A binder at this site on the PA4642 family protein from an unclassified Congregibacter must cover a mostly helical surface where acidic side chains sit beside alanines, leucines and a proline. The chemical problem is to bury the nonpolar patches without stranding the charges. Every structure and binding effect described here is a computed estimate that awaits experimental testing.

Target: MRKDKAKVLDEQWDDERVASFLEPRPGDGENADFRLLLRAYQSMRDSDFARFLPLFCSAGRDINAVGDEGKTLLQEVSEHRYGTAYAEVLKTHGATEGAG

Starting nanobody: QVKLQESGGGLVQPGESLTLSCAVSVRISSFSAVGWYRQAPGKQREMVASIIGSSYTQYLDSVKGRFTVSRDNTKNTVKLQMNSLKPEDTAIYYCNAITIYGYDYDQYWGQGTQVTVSS

Predicted complex (target, then binder):
Amino acid sequence: MRKDKAKVLDEQWDDERVASFLEPRPGDGENADFRLLLRAYQSMRDSDFARFLPLFCSAGRDINAVGDEGKTLLQEVSEHRYGTAYAEVLKTHGATEGAG
Amino acid sequence: QVKLQESGGGLVQPGESLTLSCAVSVRISSFSAVGWYRQAPGKQREMVASIIGSSYTQYLDSVKGRFTVSRDNTKNTVKLQMNSLKPEDTAIYYCNAITIYGYDYDQYWGQGTQVTVSS
Repeated sequence: MRKDKAKVLDEQWDDERVASFLEPRPGDGENADFRLLLRAYQSMRDSDFARFLPLFCSAGRDINAVGDEGKTLLQEVSEHRYGTAYAEVLKTHGATEGAG
Repeated sequence: QVKLQESGGGLVQPGESLTLSCAVSVRISSFSAVGWYRQAPGKQREMVASIIGSSYTQYLDSVKGRFTVSRDNTKNTVKLQMNSLKPEDTAIYYCNAITIYGYDYDQYWGQGTQVTVSS
């Protein structure tokens, strides 16, 4: 029985926890790639997000998928105060800032 | 040097089964993910089945319930059991492995093995 601190476990995601964000959810519809990416961004530290992105792309998901307002995640994150590390990770994996 | 070598492809009739095997030149437990992709003529390569970490599996929706991915760490092999094959499963099948190093990663591919399901 583990009585250890749960906070330590939350600070170090294993591969399976990262991979669990690759599953589409009911209601994602045609925006599944964007919604998967957004949920990962909202849930993960940038270091775990960096481990997520190779798996996301290798599954054939579109890192440049657009949300309901026509913006990619990179475009949204670039407007966020603390989004710089995530934007850098996104660009490393092929995200672009716009007009393709 | 990481090398992946597929085998087990061939020509089969609809409804038949095939088992693909991928021999890996290093310990497969050292990869973040191992699995199988396929590419049909004129289409993009797509993930068919993947094992992430020790036991998390992911499948393309159209193959769920028909295909099973597994690995044997002792023999350093990754296998794809393909049951109830359909003509739309015709493709070159590639073994794949991913190693993630913090903010970087490497991806390794085999040469591919042809699977043809007659129409």

Numbering is sequential along each chain. The starting nanobody places CDR2 against target E16, A19 and E23, CDR3 against the helix around target P54, and framework residues against target S58 and A59. Mutations always refer to the binder. Each trial is compared with the reference, the best design so far.

Trial 1, I98E+Y103E+Y105W, is far inferior by the score. This CDR3 variant has no reliable pose. Binder Y103 hydrogen bonds to target D46 and packs against S47, A50 and V89, so a glutamate there could plausibly repel the aspartate, although the other mutations may contribute.

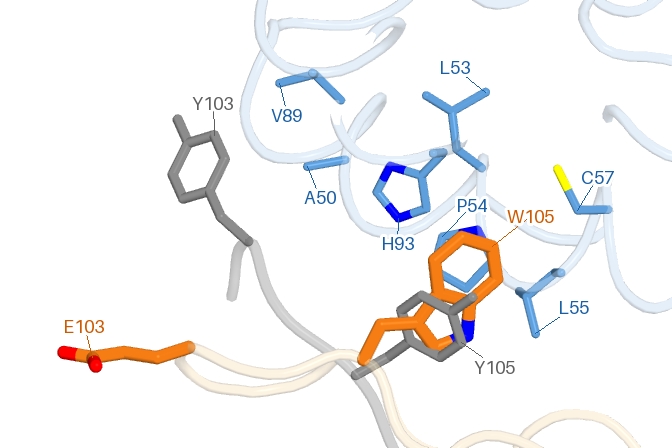
Y103E and Y105W laid onto the reference pose near target A50, P54, V89 and H93, with old side chains gray, new ones orange and target residues blue. Only one of the repeated predictions is pictured each time, with dashes for its possible hydrogen bonds; a bond that most other predictions lack is treated as absent in the text.

In trial 2, T57R+Y105L is strongly disfavored by the calculation, and no dependable complex emerges. Binder T57 only grazes target E23, whereas Y105 rests on P54 and H93. Aromatic rings pack well against proline and histidine, and leucine may be a poor substitute.

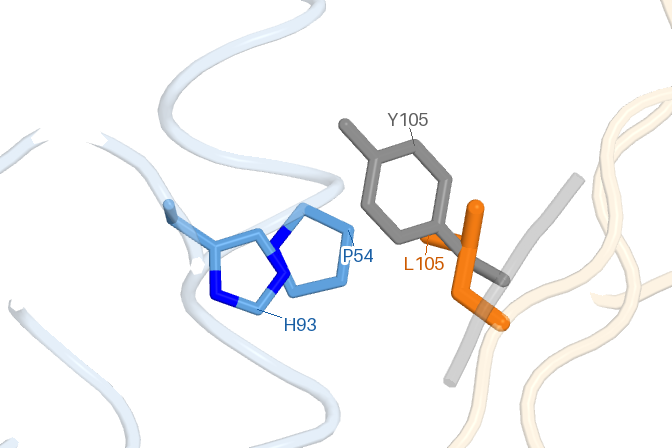
Y105L beside target P54 and H93.

Trial 3 makes A33F+Y56K, which is expected to hurt greatly. The pose becomes uncertain. Binder Y56 in CDR2 covers target E16, A19, S20 and E23 and hydrogen bonds to E23. Lysine complements those acids but lacks a broad face, while F33 adds bulk in CDR1 near target L55.

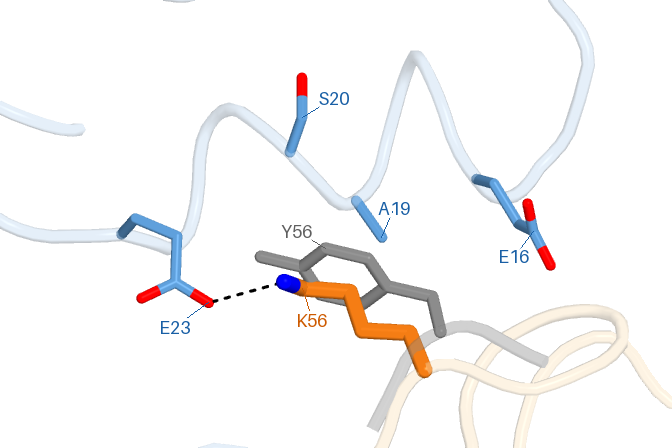
Y56K among target E16, A19, S20 and E23.

Y56F+Y105I, in trial 4, is inferior by the score. It removes the hydroxyl that can bond to target E23 and the ring lying on P54 and H93. Without a trustworthy pose, neither loss can be singled out.

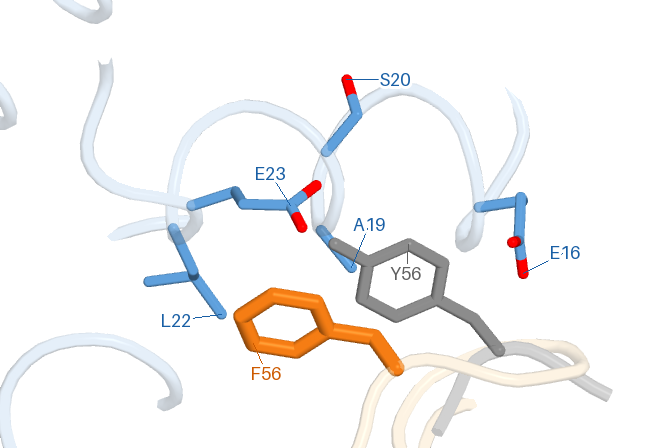
Y56F near target E16, A19, S20 and E23.

Trial 5, Y56W+Y103N, leaves the score essentially level, and the reference stays. Binder W56 still covers target E16, A19 and S20 but loses E23. N103 merely brushes A50, and binder Q58 leaves target L22. The lost contacts do not explain the tie.

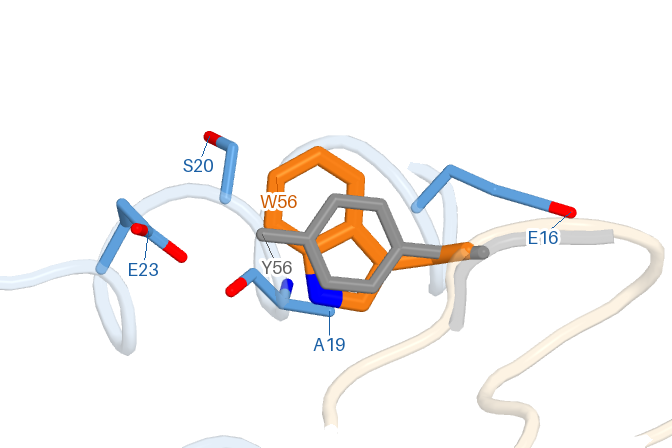
Y56W with target E16, A19, S20 and E23.

The calculation heavily disfavors I52T+S54Y in trial 6 and finds no convincing pose. In the reference, binder I52 packs on target A19 and S54 hydrogen bonds to E16. The pair reduces nonpolar surface at one CDR2 position and adds bulk at the other, and their effects cannot be separated.

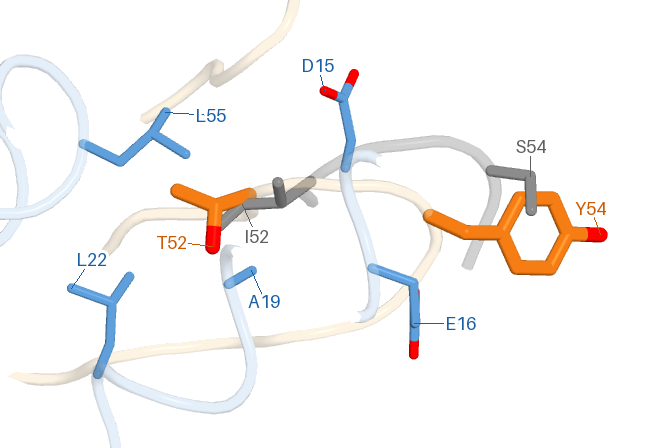
I52T and S54Y near target E16, A19, L22 and L55.

In trial 7, Y103H+Y105N is expected to hurt. Binder H103 keeps only target A50, giving up D46, S47 and V89. N105 stays on P54 and hydrogen bonds to H93, but that bond apparently does not make up for shrinking both tyrosines.

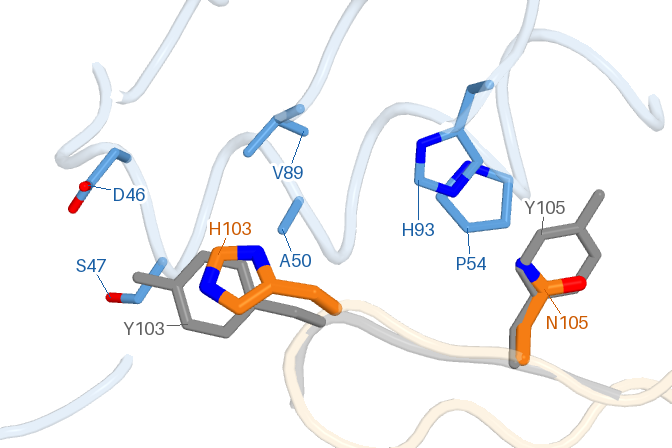
Y103H and Y105N with target D46, A50, P54, V89 and H93.

Trial 8, S55G+Y105L, is much inferior by the score and yields no settled pose. Binder S55 bonds to target E16 through both backbone and side chain. Glycine removes the hydroxyl and may loosen CDR2, while leucine again replaces the ring on P54 and H93.

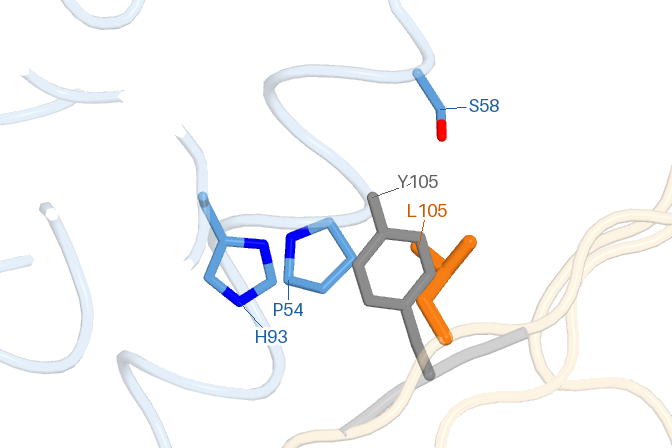
Y105L near target P54, S58 and H93.

For trial 9, G53P+S55G is strongly disfavored, again without a reliable pose. Besides the lost hydroxyl at binder position 55, proline restricts the backbone at position 53, close to target D15. Together they may distort the turn that meets E16.

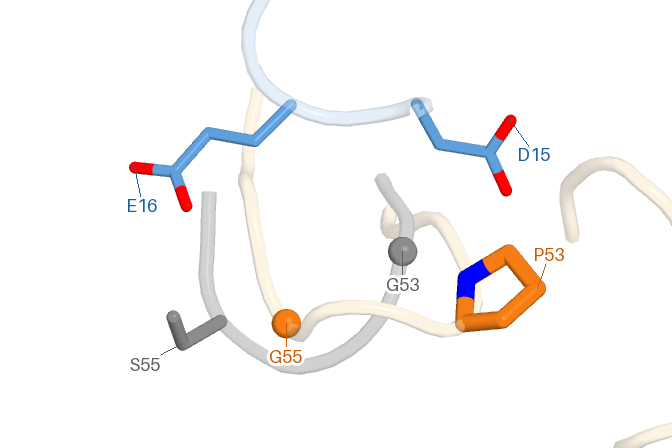
S55G and G53P beside target D15 and E16.

Trial 10, I52S+S54K, is superior by the score and becomes the reference. Binder S52 only skims target A19, L22 and L55, while K54 packs against E16 and bonds to it through the backbone. Binder M47 gains target G60 and Q58 gains A59, but Y37, S55 and Y56 each lose a hydrogen bond. A positive charge near target D15 and E16 may explain the gain, though no salt bridge is seen.

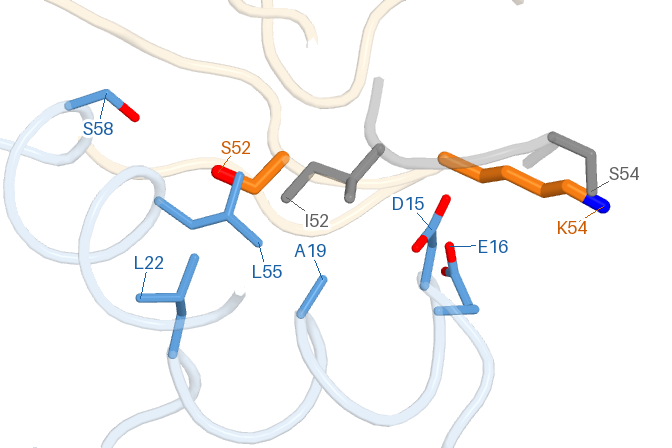
I52S and S54K with target D15, E16, A19, L22 and L55.

Y56M+I100Y+G102D, in trial 11, is expected to hurt severely. No credible pose results. The ring at binder position 56 disappears, a larger residue replaces I100 against target R51, P54 and L55, and an acid replaces glycine near A50 and R51. Any of these could be responsible.

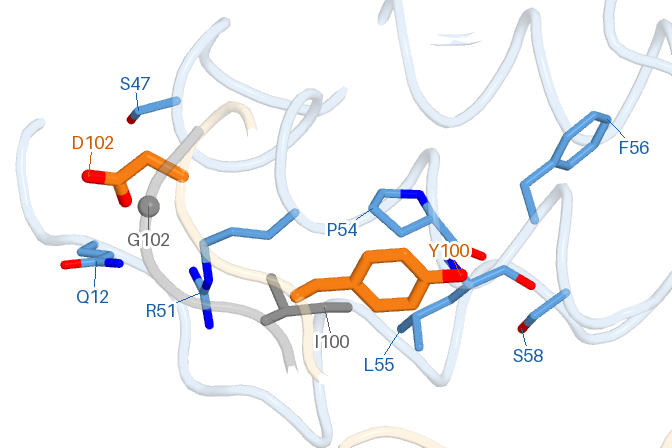
I100Y and G102D laid onto the reference pose near target S47, R51, P54 and L55.

The calculation favors S32T+S52I in trial 12, and both are carried forward. Binder T32 in CDR1 packs on target D15, where serine had only a glancing contact with L55. The restored I52 packs on A19 and L55, a natural setting for a hydrophobic side chain. Binder S55 and Y56 gain backbone bonds to target E16, although some packing on E16, E23 and G60 is lost. K54 is thus retained without its original partner mutation.

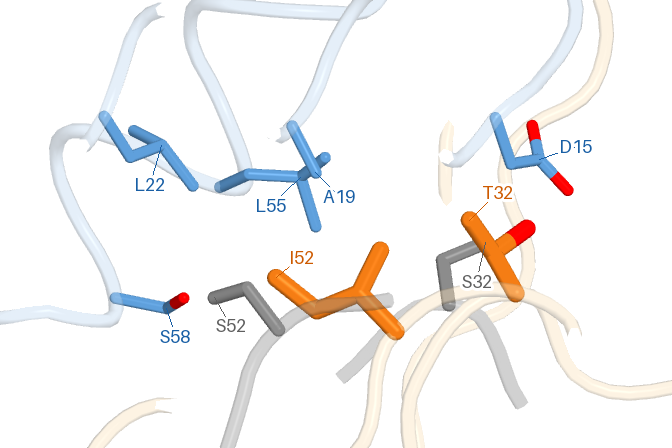
S52I and S32T with target D15, A19, L22 and L55.

Trial 13, I100S+Y103F+Y105W, is inferior by the score. Binder S100 keeps target R51 but releases P54 and L55. F103 preserves the packing without the hydrogen bond to D46, W105 still covers P54 and H93, and T32 gains L55. The reduced nonpolar contact at position 100 and the missing bond are plausible costs.

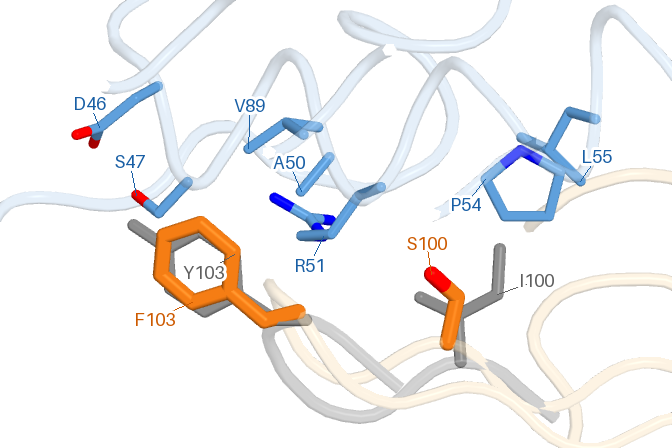
Y103F and I100S with target D46, A50, R51, P54 and L55.

In trial 14, I52M+G102R is sharply disfavored. Binder M52 adds target L22 to A19 and L55, and R102 packs on S47, so the contacts do not account for the result. Arginine might strain the loop or sit poorly near the positively charged target R51.

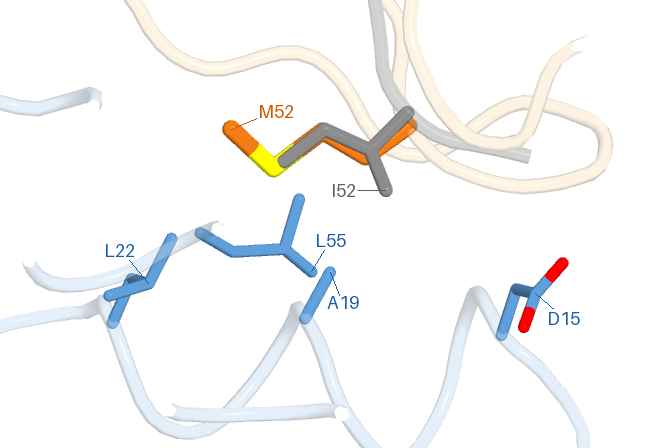
I52M among target A19, L22 and L55.

K54Y+Y56T is expected to hurt in trial 15. Binder Y54 keeps the backbone bond to target E16 and packs there, but has no charge. T56 bonds to E16 and touches A19, losing S20 and the bond that Y56 makes to E23 in this reference. Binder Y105 also leaves target H93. Lost charge and narrower coverage may both matter.

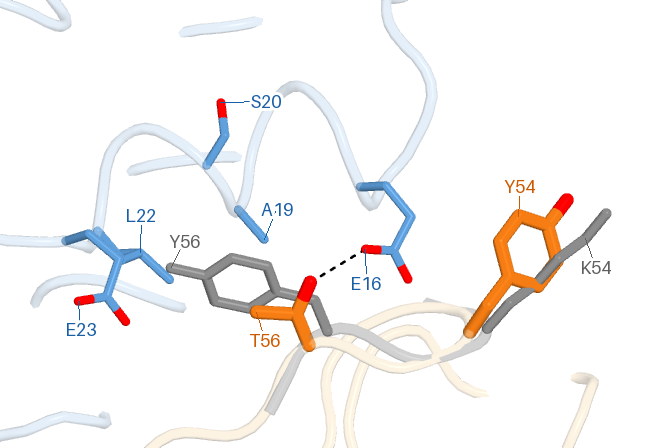
Y56T and K54Y near target E16, A19, S20 and E23.

Trial 16, T32S+Y56F, is disfavored by the calculation. Binder S32 hydrogen bonds to target D15 instead of packing on it, and F56 trades the bond to E23 for packing. Binder K54 also loses its backbone bond to target E16.

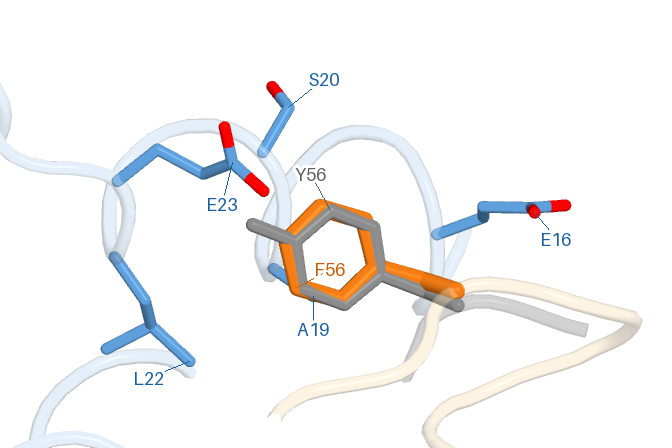
Y56F alongside target E16, A19, S20 and E23.

In trial 17, V34L+Y56F+Y101R is superior by the score and becomes the reference. Binder F56 packs on target E16, A19, S20 and E23 and keeps its backbone bond to E16, so the hydroxyl appears dispensable here. Positions 34 and 101 make no stable target contact before or after, and may act through loop shape or overall charge. The contrast with trial 16 suggests that the mutations accompanying F56 matter.

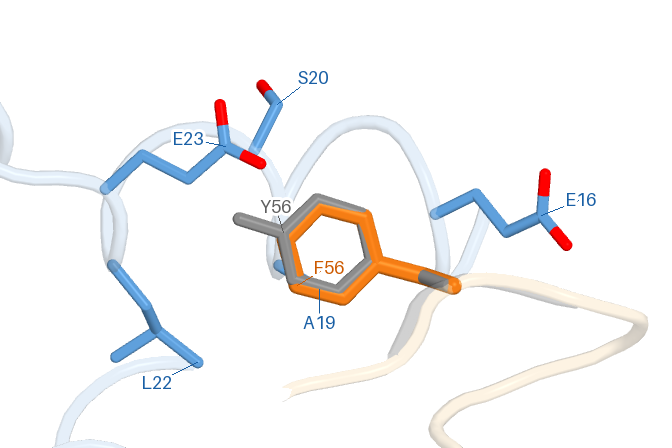
Y56F against target E16, A19, S20 and E23.

Trial 18, S55R+F56V, is inferior by the score. Binder R55 keeps only the backbone bond to target E16, despite its complementary charge. V56 packs on E16 and A19 but loses S20, E23 and its own backbone bond. Serine and a ring appear to fit this stretch better.

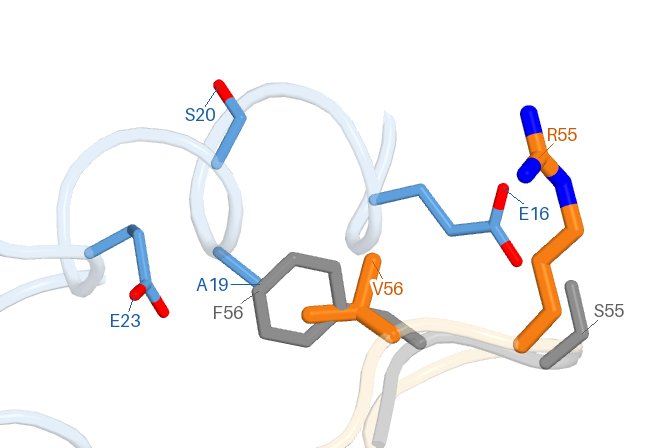
F56V and S55R near target E16, A19, S20 and E23.

The best design overall comes from trial 17 and differs from the start by S32T+V34L+S54K+Y56F+Y101R. It is far superior to the start by the score, and its interface is predicted with confidence.

Final nanobody: QVKLQESGGGLVQPGESLTLSCAVSVRISSFTALGWYRQAPGKQREMVASIIGKSFTQYLDSVKGRFTVSRDNTKNTVKLQMNSLKPEDTAIYYCNAITIRGYDYDQYWGQGTQVTVSS

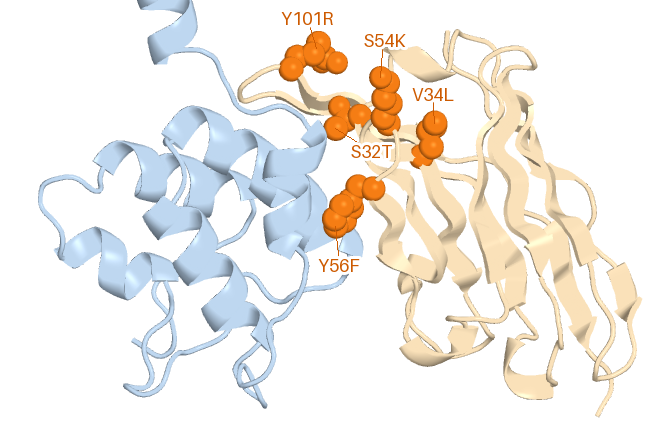
The final complex, with the target pale blue, the binder pale orange and side chains that differ from the start as orange spheres.

The predictions favor a binder that meets target E16 with backbone hydrogen bonds from positions 54 to 56, with lysine at 54 and serine at 55. They favor an aromatic ring at binder position 56 across target E16, A19, S20 and E23, isoleucine at 52 on A19 and L55, and threonine at 32 on D15. In CDR3, the preferred arrangement keeps I100 on target R51, P54 and L55, Y103 bonded to D46, and Y105 on P54 and H93. Binder Y37, M47 and Q58 complete the interface at target S58, A59 and L22, but were never varied.

The calculations argue against nonaromatic residues at binder position 56, charged residues at 102, and the replacements tried at 55, 100 and 105. Because every trial combines mutations, these preferences are inferences rather than isolated effects.